# Mutations in a nanobody designed against a YlbF family regulator

The nanobody covered a helical surface of a YlbF family regulator from Chloroflexota, where leucine and methionine side chains lay alongside arginines and acidic residues. All structures and effects on binding described here were computed rather than measured.

Target sequence: MPTTNVTAEISVDDLLSAVAKLDETELARFEVGYEQIWLHRRSVSDPEAMEIVDSHRLSPQQQVRLRELLFKNREDSLTAAEEQELDSYMTTMDQALEDTAAELLRLAASRQQIPQTTP

Starting nanobody (VHH): QVKLQESGGGLVQPGESLTLSCAVSVRRIYLYSLGWYRQAPGKQREMVASISGGGSTNYLDSVKGRFTVSRDNTKNTVKLQMNSLKPEDTAIYYCNAWREVDGERLDYWGQGTQVTVSS

Here is the predicted structure of the unmutated complex.
Amino acid sequence: MPTTNVTAEISVDDLLSAVAKLDETELARFEVGYEQIWLHRRSVSDPEAMEIVDSHRLSPQQQVRLRELLFKNREDSLTAAEEQELDSYMTTMDQALEDTAAELLRLAASRQQIPQTTP
Amino acid sequence: QVKLQESGGGLVQPGESLTLSCAVSVRRIYLYSLGWYRQAPGKQREMVASISGGGSTNYLDSVKGRFTVSRDNTKNTVKLQMNSLKPEDTAIYYCNAWREVDGERLDYWGQGTQVTVSS
């Protein structure tokens, strides 16, 4: 097989369509892998992309509360207000994932049209 | 508020069939595994059938070949086709939707529908 350097011309819409077809296990692996990619990019100082990721992350306080609500859900001890609060967290997290992906798409698109910066 | 609403339970004779249906009001239902659990009096709740977002199914051994789970993401429904019913299938059948959130399991449950197979 000759050496082939394939330049990816896959749109983010194509990627999102493929992700939407993943089963539960594959989707969970994708979410972990996606976060690891962006954590790695944090270590290489891409502040614009990292600000996008960070701006949609739940705060540490929100993460603690969410885990408490998940625990209460397993114990069948949520109040009606807490059920609504948990649903609100789920809506927020799912929307944040979609918003993060869209903003990263816009960033990637703008960089393809803008030549690399001079060091 | 998330709601799971079962229908289709009832009293049948051995060898007859029933179809259970569940309306599942989660947002982004493709992120959830859907399934059916049952609980007979004095017994622990057990998984009967599950179907992932990607369509992979899993069945309790004693119902394999008799029961078929399916989902329709556009109608937000999961169904359980129960053929060749036996008295030991008598139980309350619960609809379930679940996903992983930050390594934790999030479950939503219906109120249950009675299936009685007369001896």
């Amino acid at each position: 097989m000759p050496t082939t350097n394939v330049t990816a011309e896959i749109s983010v819409d194509d990627l999102l369509s493929a992700v939407a077809k993943l089963d539960e296990t594959e989707l969970a692996r994708f979410e972990v892998g996606y976060e690891q990619i962006w954590l790695h990019r944090r270590s290489v100082s891409d502040p614009e992309a990292m600000e996008i990721v960070d701006s949609h992350r739940l705060s540490p306080q929100q993460q603690v509360r969410l885990r408490e609500l998940l625990f209460k859900n397993r114990e069948d001890s949520l109040t009606a207000a807490e059920e609504q609060e948990l649903d609100s967290y789920m809506t927020t997290m799912d929307q944040a994932l979609e918003d993060t992906a869209a903003e990263l798409l816009r960033l990637a698109a703008s960089r393809q049209q803008i030549p690399q910066t001079t060091p | 508020q998330v709601k799971l609403q079962e229908s289709g339970g009832g009293l049948v004779q051995p060898g007859e069939s029933l179809t259970l249906s569940c309306a599942v009001s989660v947002r982004r239902i493709y992120l959830y595994s859907l399934g059916w659990y049952r609980q007979a009096p004095g017994k622990q709740r057990e998984m009967v059938a599950s179907i992932s977002g990607g369509g992979s199914t899993n069945y309790l051994d004693s119902v394999k070949g008799r029961f078929t789970v399916s989902r329709d993401n556009t109608k937000n429904t999961v169904k359980l086709q129960m053929n060749s019913l036996k008295p030991e299938d008598t139980a309350i059948y619960y609809c379930n939707a679940w996903r992983e959130v930050d390594g934790e399991r999030l479950d939503y449950w219906g109120q249950g529908t009675q299936v009685t197979v007369s001896s």

Numbering is sequential along each chain and follows no antibody scheme. In the starting binder, V101 and L106 of CDR3 rested against target L70 and M90. In the same loop, R99, D102 and E104 formed salt bridges with target D94, R67 and R74, respectively. In CDR1, R27 hydrogen-bonded to target T91 and R28 paired with target E98. Each trial mutated the working design, meaning the best binder up to that point, and was compared with it.

## Trial 1: R28F+S52D+G53Y

Predicted affinity following R28F+S52D+G53Y turned out about the same, so the starting design was retained. F28 exchanged the salt bridge to target E98 for packing against target D94, L97 and E98, possibly an even trade. The binder's CDR2 positions 52 and 53 made no steady contact before or after.

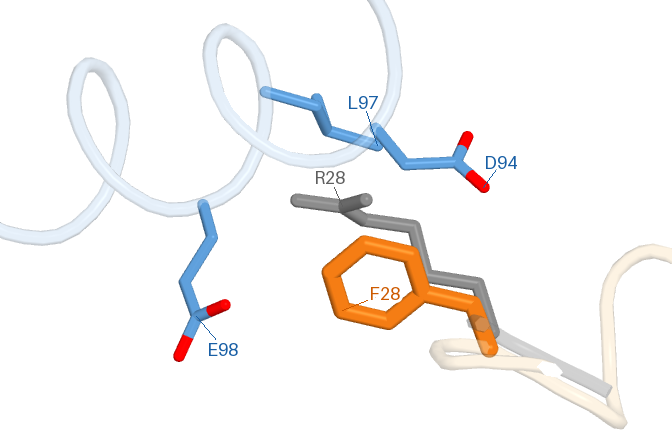
R28F beside target D94, L97 and E98, with the old binder overlaid on the new pose (old side chain gray, new orange, target residues blue). These views use one predicted model apiece and draw its polar contacts as dashes; only those that persist from model to model count as bonds in the text.

## Trial 2: R105D

With R105D in the binder, modelled binding stayed about level, and the mutation was not kept. This CDR3 arginine had only grazed target R74, and aspartate only grazed target N73 and R74. The position was probably too peripheral for charge reversal to matter.

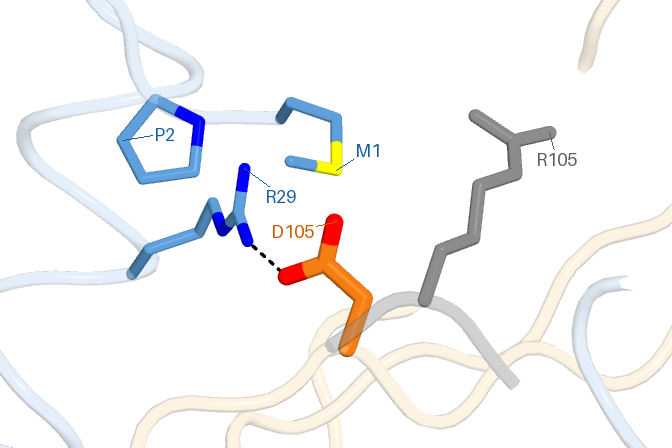
R105D with target M1, P2 and R29.

## Trial 3: G54I+R99L+D107N

The binder with G54I+R99L+D107N was a far weaker predicted hit than the working design. It could not be placed reliably, leaving its contacts unknown. Leucine could not reproduce the salt bridge from binder R99 to target D94, a plausible cause that was not separated from the other mutations.

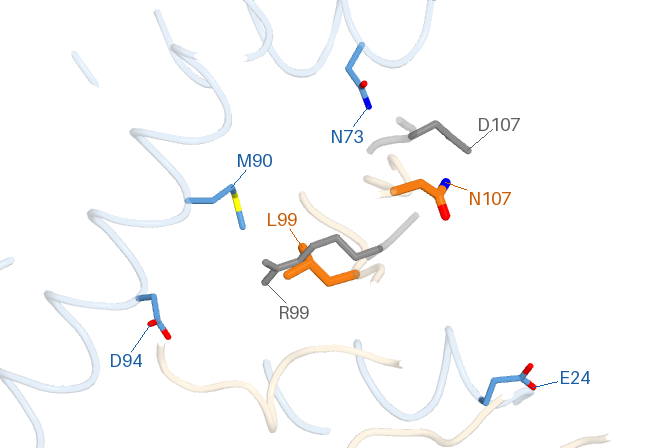
R99L and D107N with target E24, N73, M90 and D94.

## Trial 4: S56H

S56H was expected to lower affinity for the target. The original CDR2 serine had no steady target contact and the variant gave no trustworthy pose, so contacts did not explain the loss.

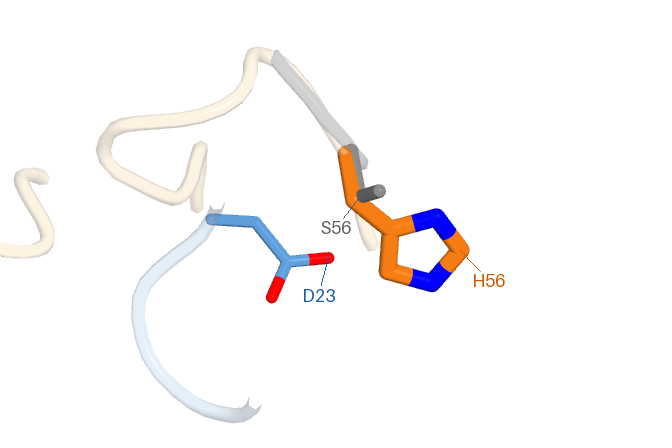
S56H near target D23, with the variant overlaid on the earlier design's pose.

## Trial 5: D102L

Computed affinity following D102L turned out higher, and this variant became the working design. The CDR3 aspartate had formed a salt bridge with target R67. Leucine instead lay against target Q63, L66 and R67, with a backbone hydrogen bond to R67. In the shifted pose, binder V101 also reached target L66. Covering this leucine and the aliphatic parts of its neighbours was apparently worth more than the charge pair.

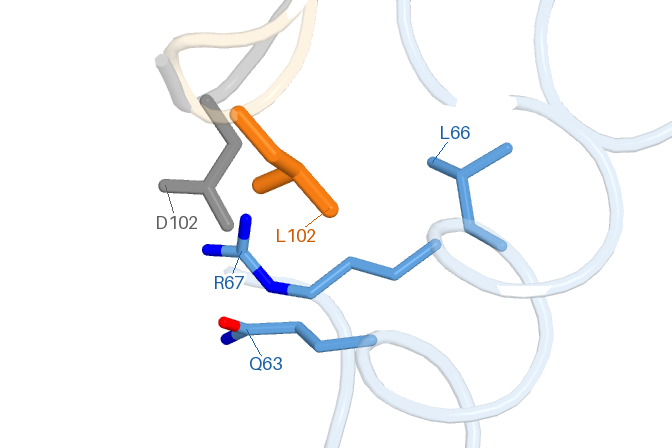
D102L with target Q63, L66 and R67.

## Trial 6: L31F

When L31F was made, predicted binding held about steady, and the working design stayed as it was. The CDR1 leucine had lacked a steady partner, whereas phenylalanine reached target V32, D94 and L97. The added contact brought no evident benefit in this background.

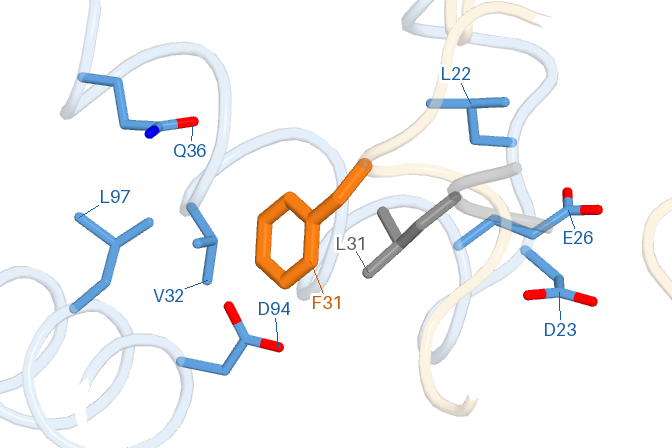
L31F among target residues including V32, D94 and L97.

## Trial 7: L102T

The binder with L102T was modelled as a weaker hit than the working design. Threonine preserved the backbone hydrogen bond to target R67 but lost the packing against target Q63, L66 and R67. A new salt bridge from binder E100 to target R29 seemingly failed to replace the larger nonpolar side chain.

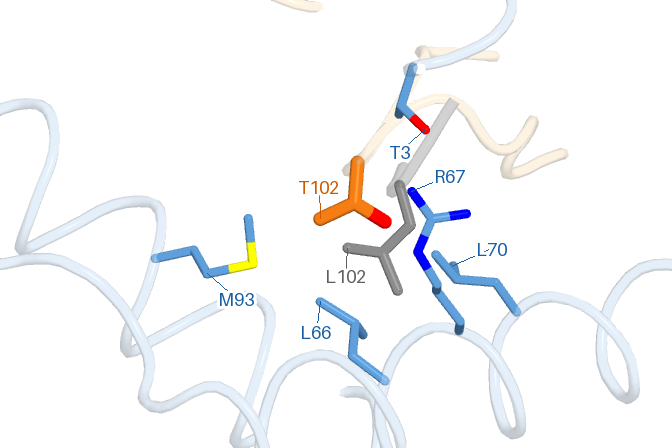
L102T with target L66, R67 and L70, the old binder overlaid on the new pose.

## Trial 8: R27H+L31F+D107S

R27H+L31F+D107S was expected to raise affinity, and all three mutations joined D102L in the working design. Binder R27 had by then only skimmed target Q95 and E98, whereas H27 settled against target T91 and D94 and hydrogen-bonded to D94. F31 added packing with target D94 and L97, and S107 maintained the backbone hydrogen bond to target N73. The compact histidine ring may have fitted this helix better than arginine, although this trial alone could not assign credit.

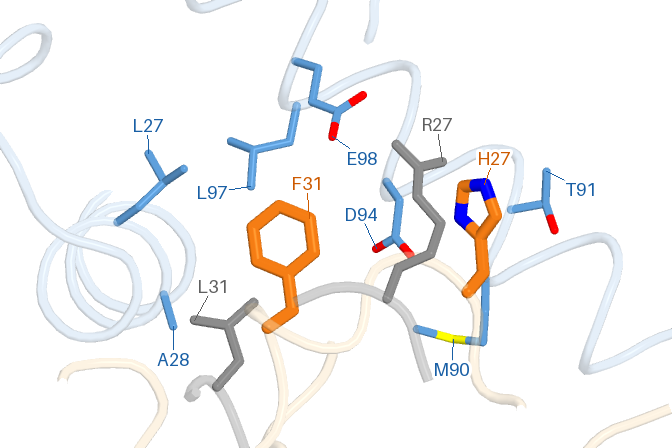
L31F and R27H with target residues including T91, D94, L97 and E98.

## Trial 9: S52I+L102V+E104H

Predicted affinity following S52I+L102V+E104H turned out far lower. V102 still touched target R67 but lost the backbone bond and the reach to target Q63 and L66. H104 replaced salt bridges to target R67 and R74 with a hydrogen bond to target E31 and packing against target R67 and L70. Either CDR3 mutation could have been costly, while binder position 52 remained out of contact.

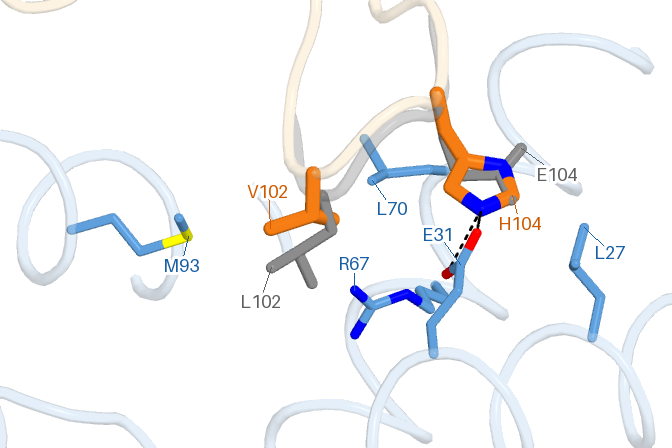
L102V and E104H with target E31, R67 and L70, the old binder overlaid on the new pose.

## Trial 10: H27L+Y30M+Y108W

With H27L+Y30M+Y108W, modelled binding went down sharply. The CDR1 mutations removed hydrogen bonds from binder H27 to target D94 and from binder Y30 to target E98. L27 lay against target D94 and Q95, and W108 met target M90, which binder R99 no longer touched. The acidic patch probably suited polar donors better, though the mutations were not separated.

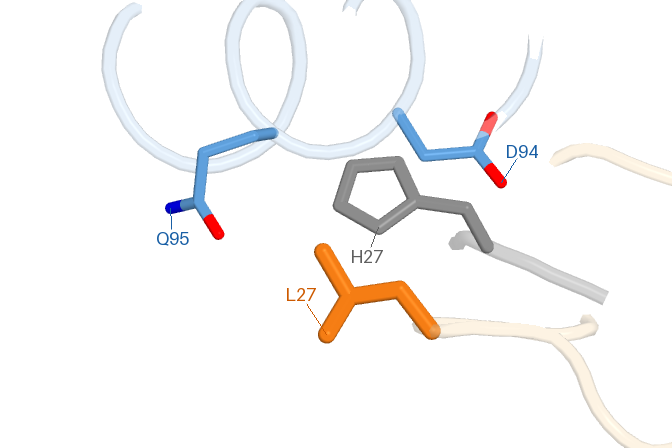
H27L with target D94 and Q95, the old binder overlaid on the new pose.

## Trial 11: G54N+R99K+E100S

The binder with G54N+R99K+E100S was a weaker predicted hit than the working design. Lysine retained the salt bridge to target D94 but lost arginine's contact with target M90. Binder positions 54 and 100 had no steady contacts in either form, suggesting, without proving, that R99 contributed shape as well as charge.

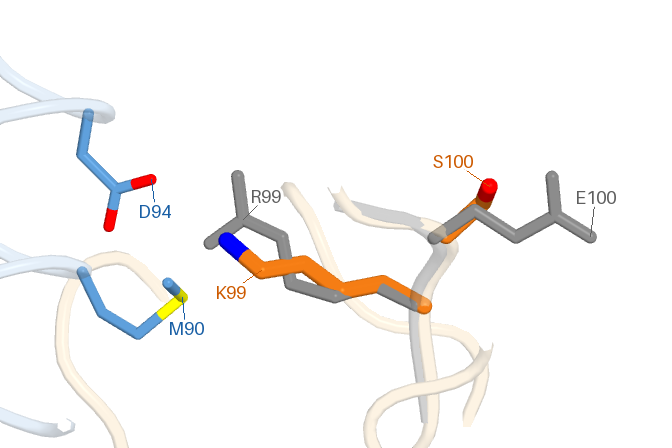
R99K and E100S with target M90 and D94, the old binder overlaid on the new pose.

## Trial 12: G54Y+R99Y+L106Q

G54Y+R99Y+L106Q was expected to lower affinity greatly. No dependable pose emerged. The mutations removed both the charge that had paired with target D94 and the leucine that had covered target L70, N73 and M90, either of which might have undermined the interface.

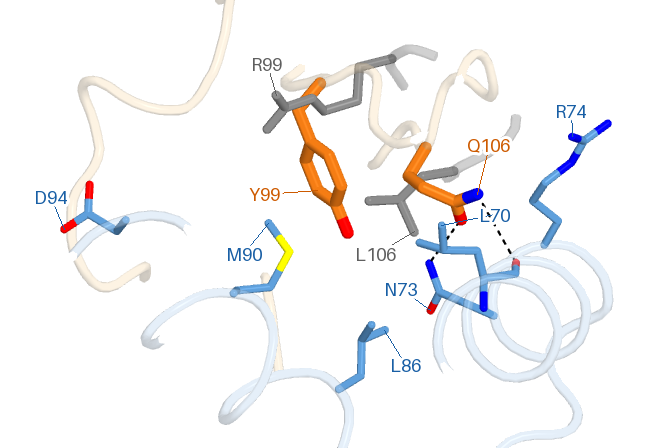
L106Q and R99Y with target residues including L70, N73, M90 and D94.

## Trial 13: H27T+L106M+Y108V

Computed affinity following H27T+L106M+Y108V turned out much lower. T27 lost histidine's hold on target T91 and D94, and V108 lost tyrosine's glancing contacts. M106 stayed against target L70 and M90 but left target N73, whose backbone hydrogen bond with binder S107 also disappeared. Losses in both CDR1 and CDR3 may have added up.

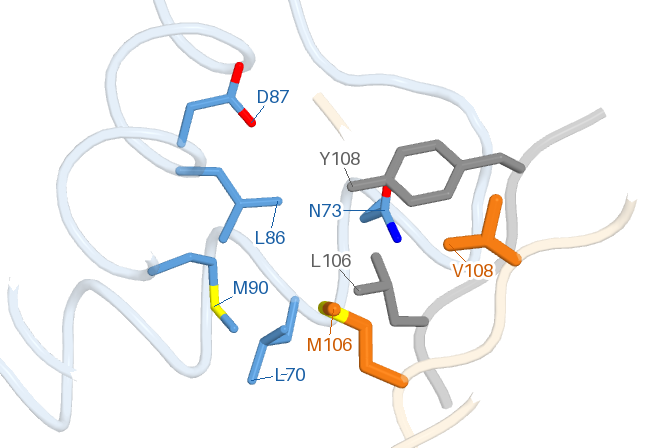
L106M and Y108V with target L70, N73, L86, D87 and M90.

## Trial 14: F31L+G54T+L102A

When F31L+G54T+L102A was made, predicted binding fell steeply. A102 kept only the backbone bond to target R67, L31 touched target D94 but not L97, and T54 had no steady partner. Binder H27 also lost target D94 as the pose moved. The decline was consistent with a need for bulk at binder position 102, without isolating it.

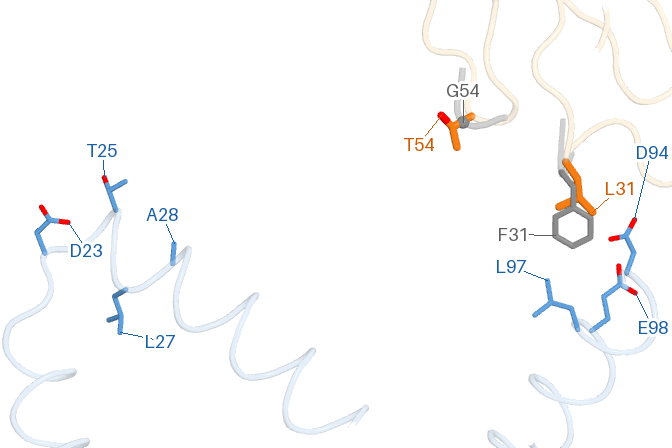
F31L and G54T with target residues including D94, L97 and E98.

## Trial 15: Y32W+R105Y+S107H

The binder with Y32W+R105Y+S107H was modelled as a weaker hit than the working design. H107 merely brushed target N73, where serine had made a backbone hydrogen bond, and binder Q1 lost its backbone bond to target D87. W32 lost a faint contact with target M90, and Y105 remained marginal. The larger side chains may have displaced the backbone.

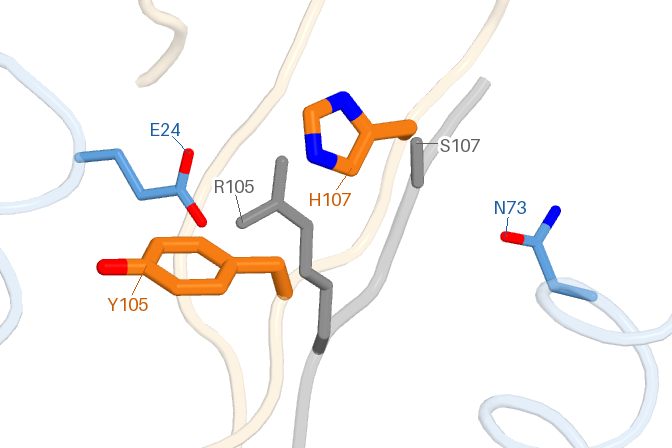
R105Y and S107H with target E24 and N73.

## Trial 16: H27R

The reversion H27R was expected to lower affinity. Arginine hydrogen-bonded to target T91 but lacked histidine's packing against target T91 and D94 and its bond to D94. This single mutation isolated a contribution from H27 and suggested that fit mattered more here than a full positive charge.

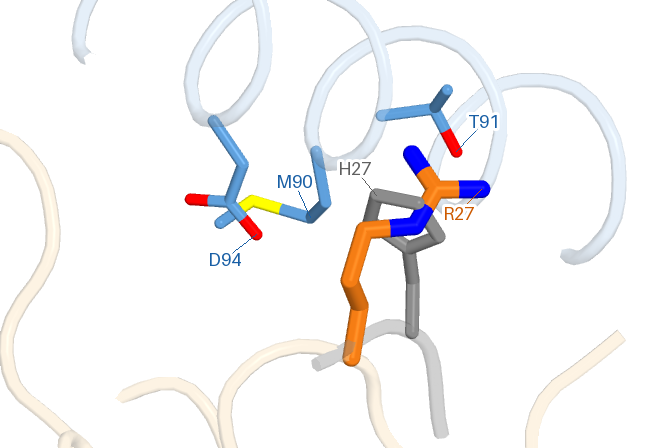
H27R with target M90, T91 and D94.

## Trial 17: V101L

Predicted affinity following V101L turned out lower. Leucine still met target L70, M90 and M93 but lost target L66, and neighbouring binder L102 lost target Q63. The longer side chain probably shifted CDR3 on a patch that compact, β-branched valine already fitted.

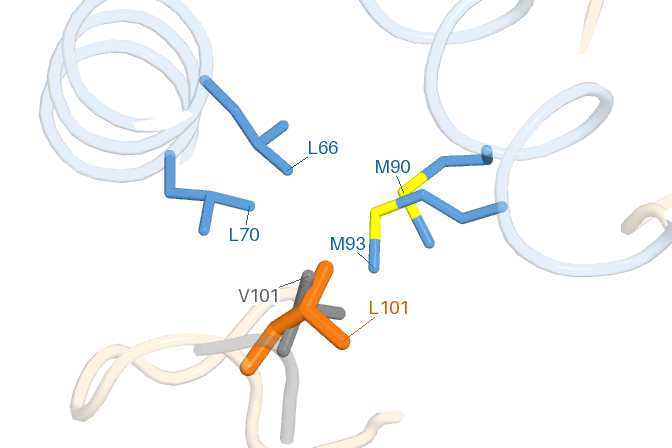
V101L with target L66, L70, M90 and M93.

## Trial 18: L102R

With L102R, computed binding went down. Arginine retained contact with target Q63 but gave up target L66 and R67, including the backbone bond, and binder H27 lost its packing against target D94. A charged side chain presumably covered this patch less well than leucine, with possible repulsion from target R67.

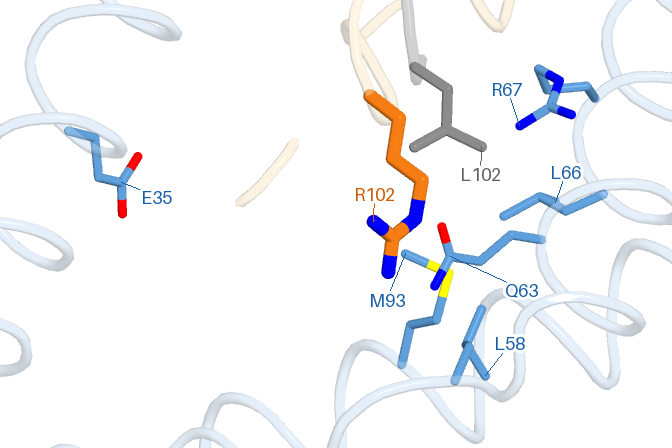
L102R with target residues including Q63, L66 and R67.

## Trial 19: F31W+G54N+Y108N

The binder with F31W+G54N+Y108N was a weaker predicted hit than the working design. W31 touched target L97 but no longer D94, while N54 had no steady contact and N108 only a faint one. Binder K3 gained a salt bridge to target D87, but binder Q1 lost its bond there and binder R28 its packing against target E98. Tryptophan may have been too bulky, although its effect was not isolated.

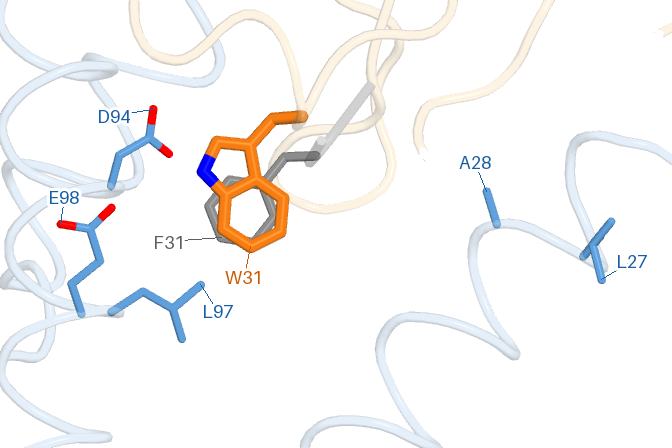
F31W with target L27, A28, D94, L97 and E98.

## Final design: R27H+L31F+D102L+D107S

The best design combined the mutations from trials 5 and 8. It was predicted to bind far better than the starting nanobody, with moderate confidence in the modelled interface.

Final sequence: QVKLQESGGGLVQPGESLTLSCAVSVHRIYFYSLGWYRQAPGKQREMVASISGGGSTNYLDSVKGRFTVSRDNTKNTVKLQMNSLKPEDTAIYYCNAWREVLGERLSYWGQGTQVTVSS

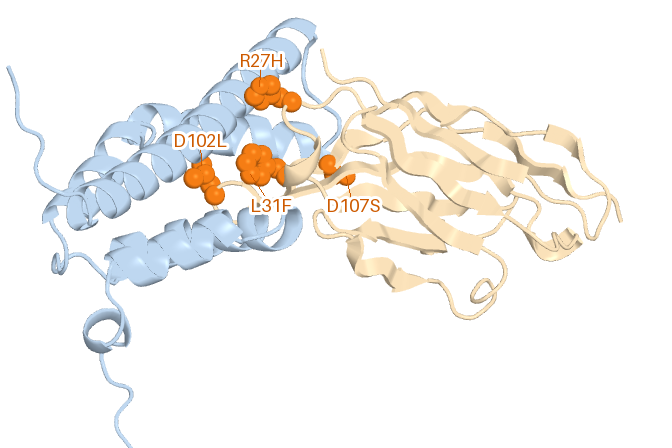
The final complex, with the target pale blue, the binder pale orange and side chains differing from the start as orange spheres.

## What the predictions favored

The predictions favored a closely fitted nonpolar core in CDR3, with binder V101, L102 and L106 together covering target L66, L70, M90 and M93. Valine was preferred to leucine at 101, and leucine to aspartate, threonine or arginine at 102. Around this core, binder R99 paired with target D94, binder E104 paired with target R67 and R74, and binder S107 made a backbone bond to target N73. Support for keeping R99, E104 and L106 came only from combined mutations, and D107S was never tested alone.

In CDR1, the predictions favored histidine at 27 against target T91 and D94. Binder R28 and Y30 supplied polar partners for target E98, and binder F31 covered target L97, although L31F alone was neutral.

The changes to avoid were shrinking or charging binder position 102, lengthening 101, replacing H27 and, less certainly, removing the CDR3 salt bridges at 99 and 104. Mutations in CDR2 produced no steady contacts and appeared in no variant with better predicted binding.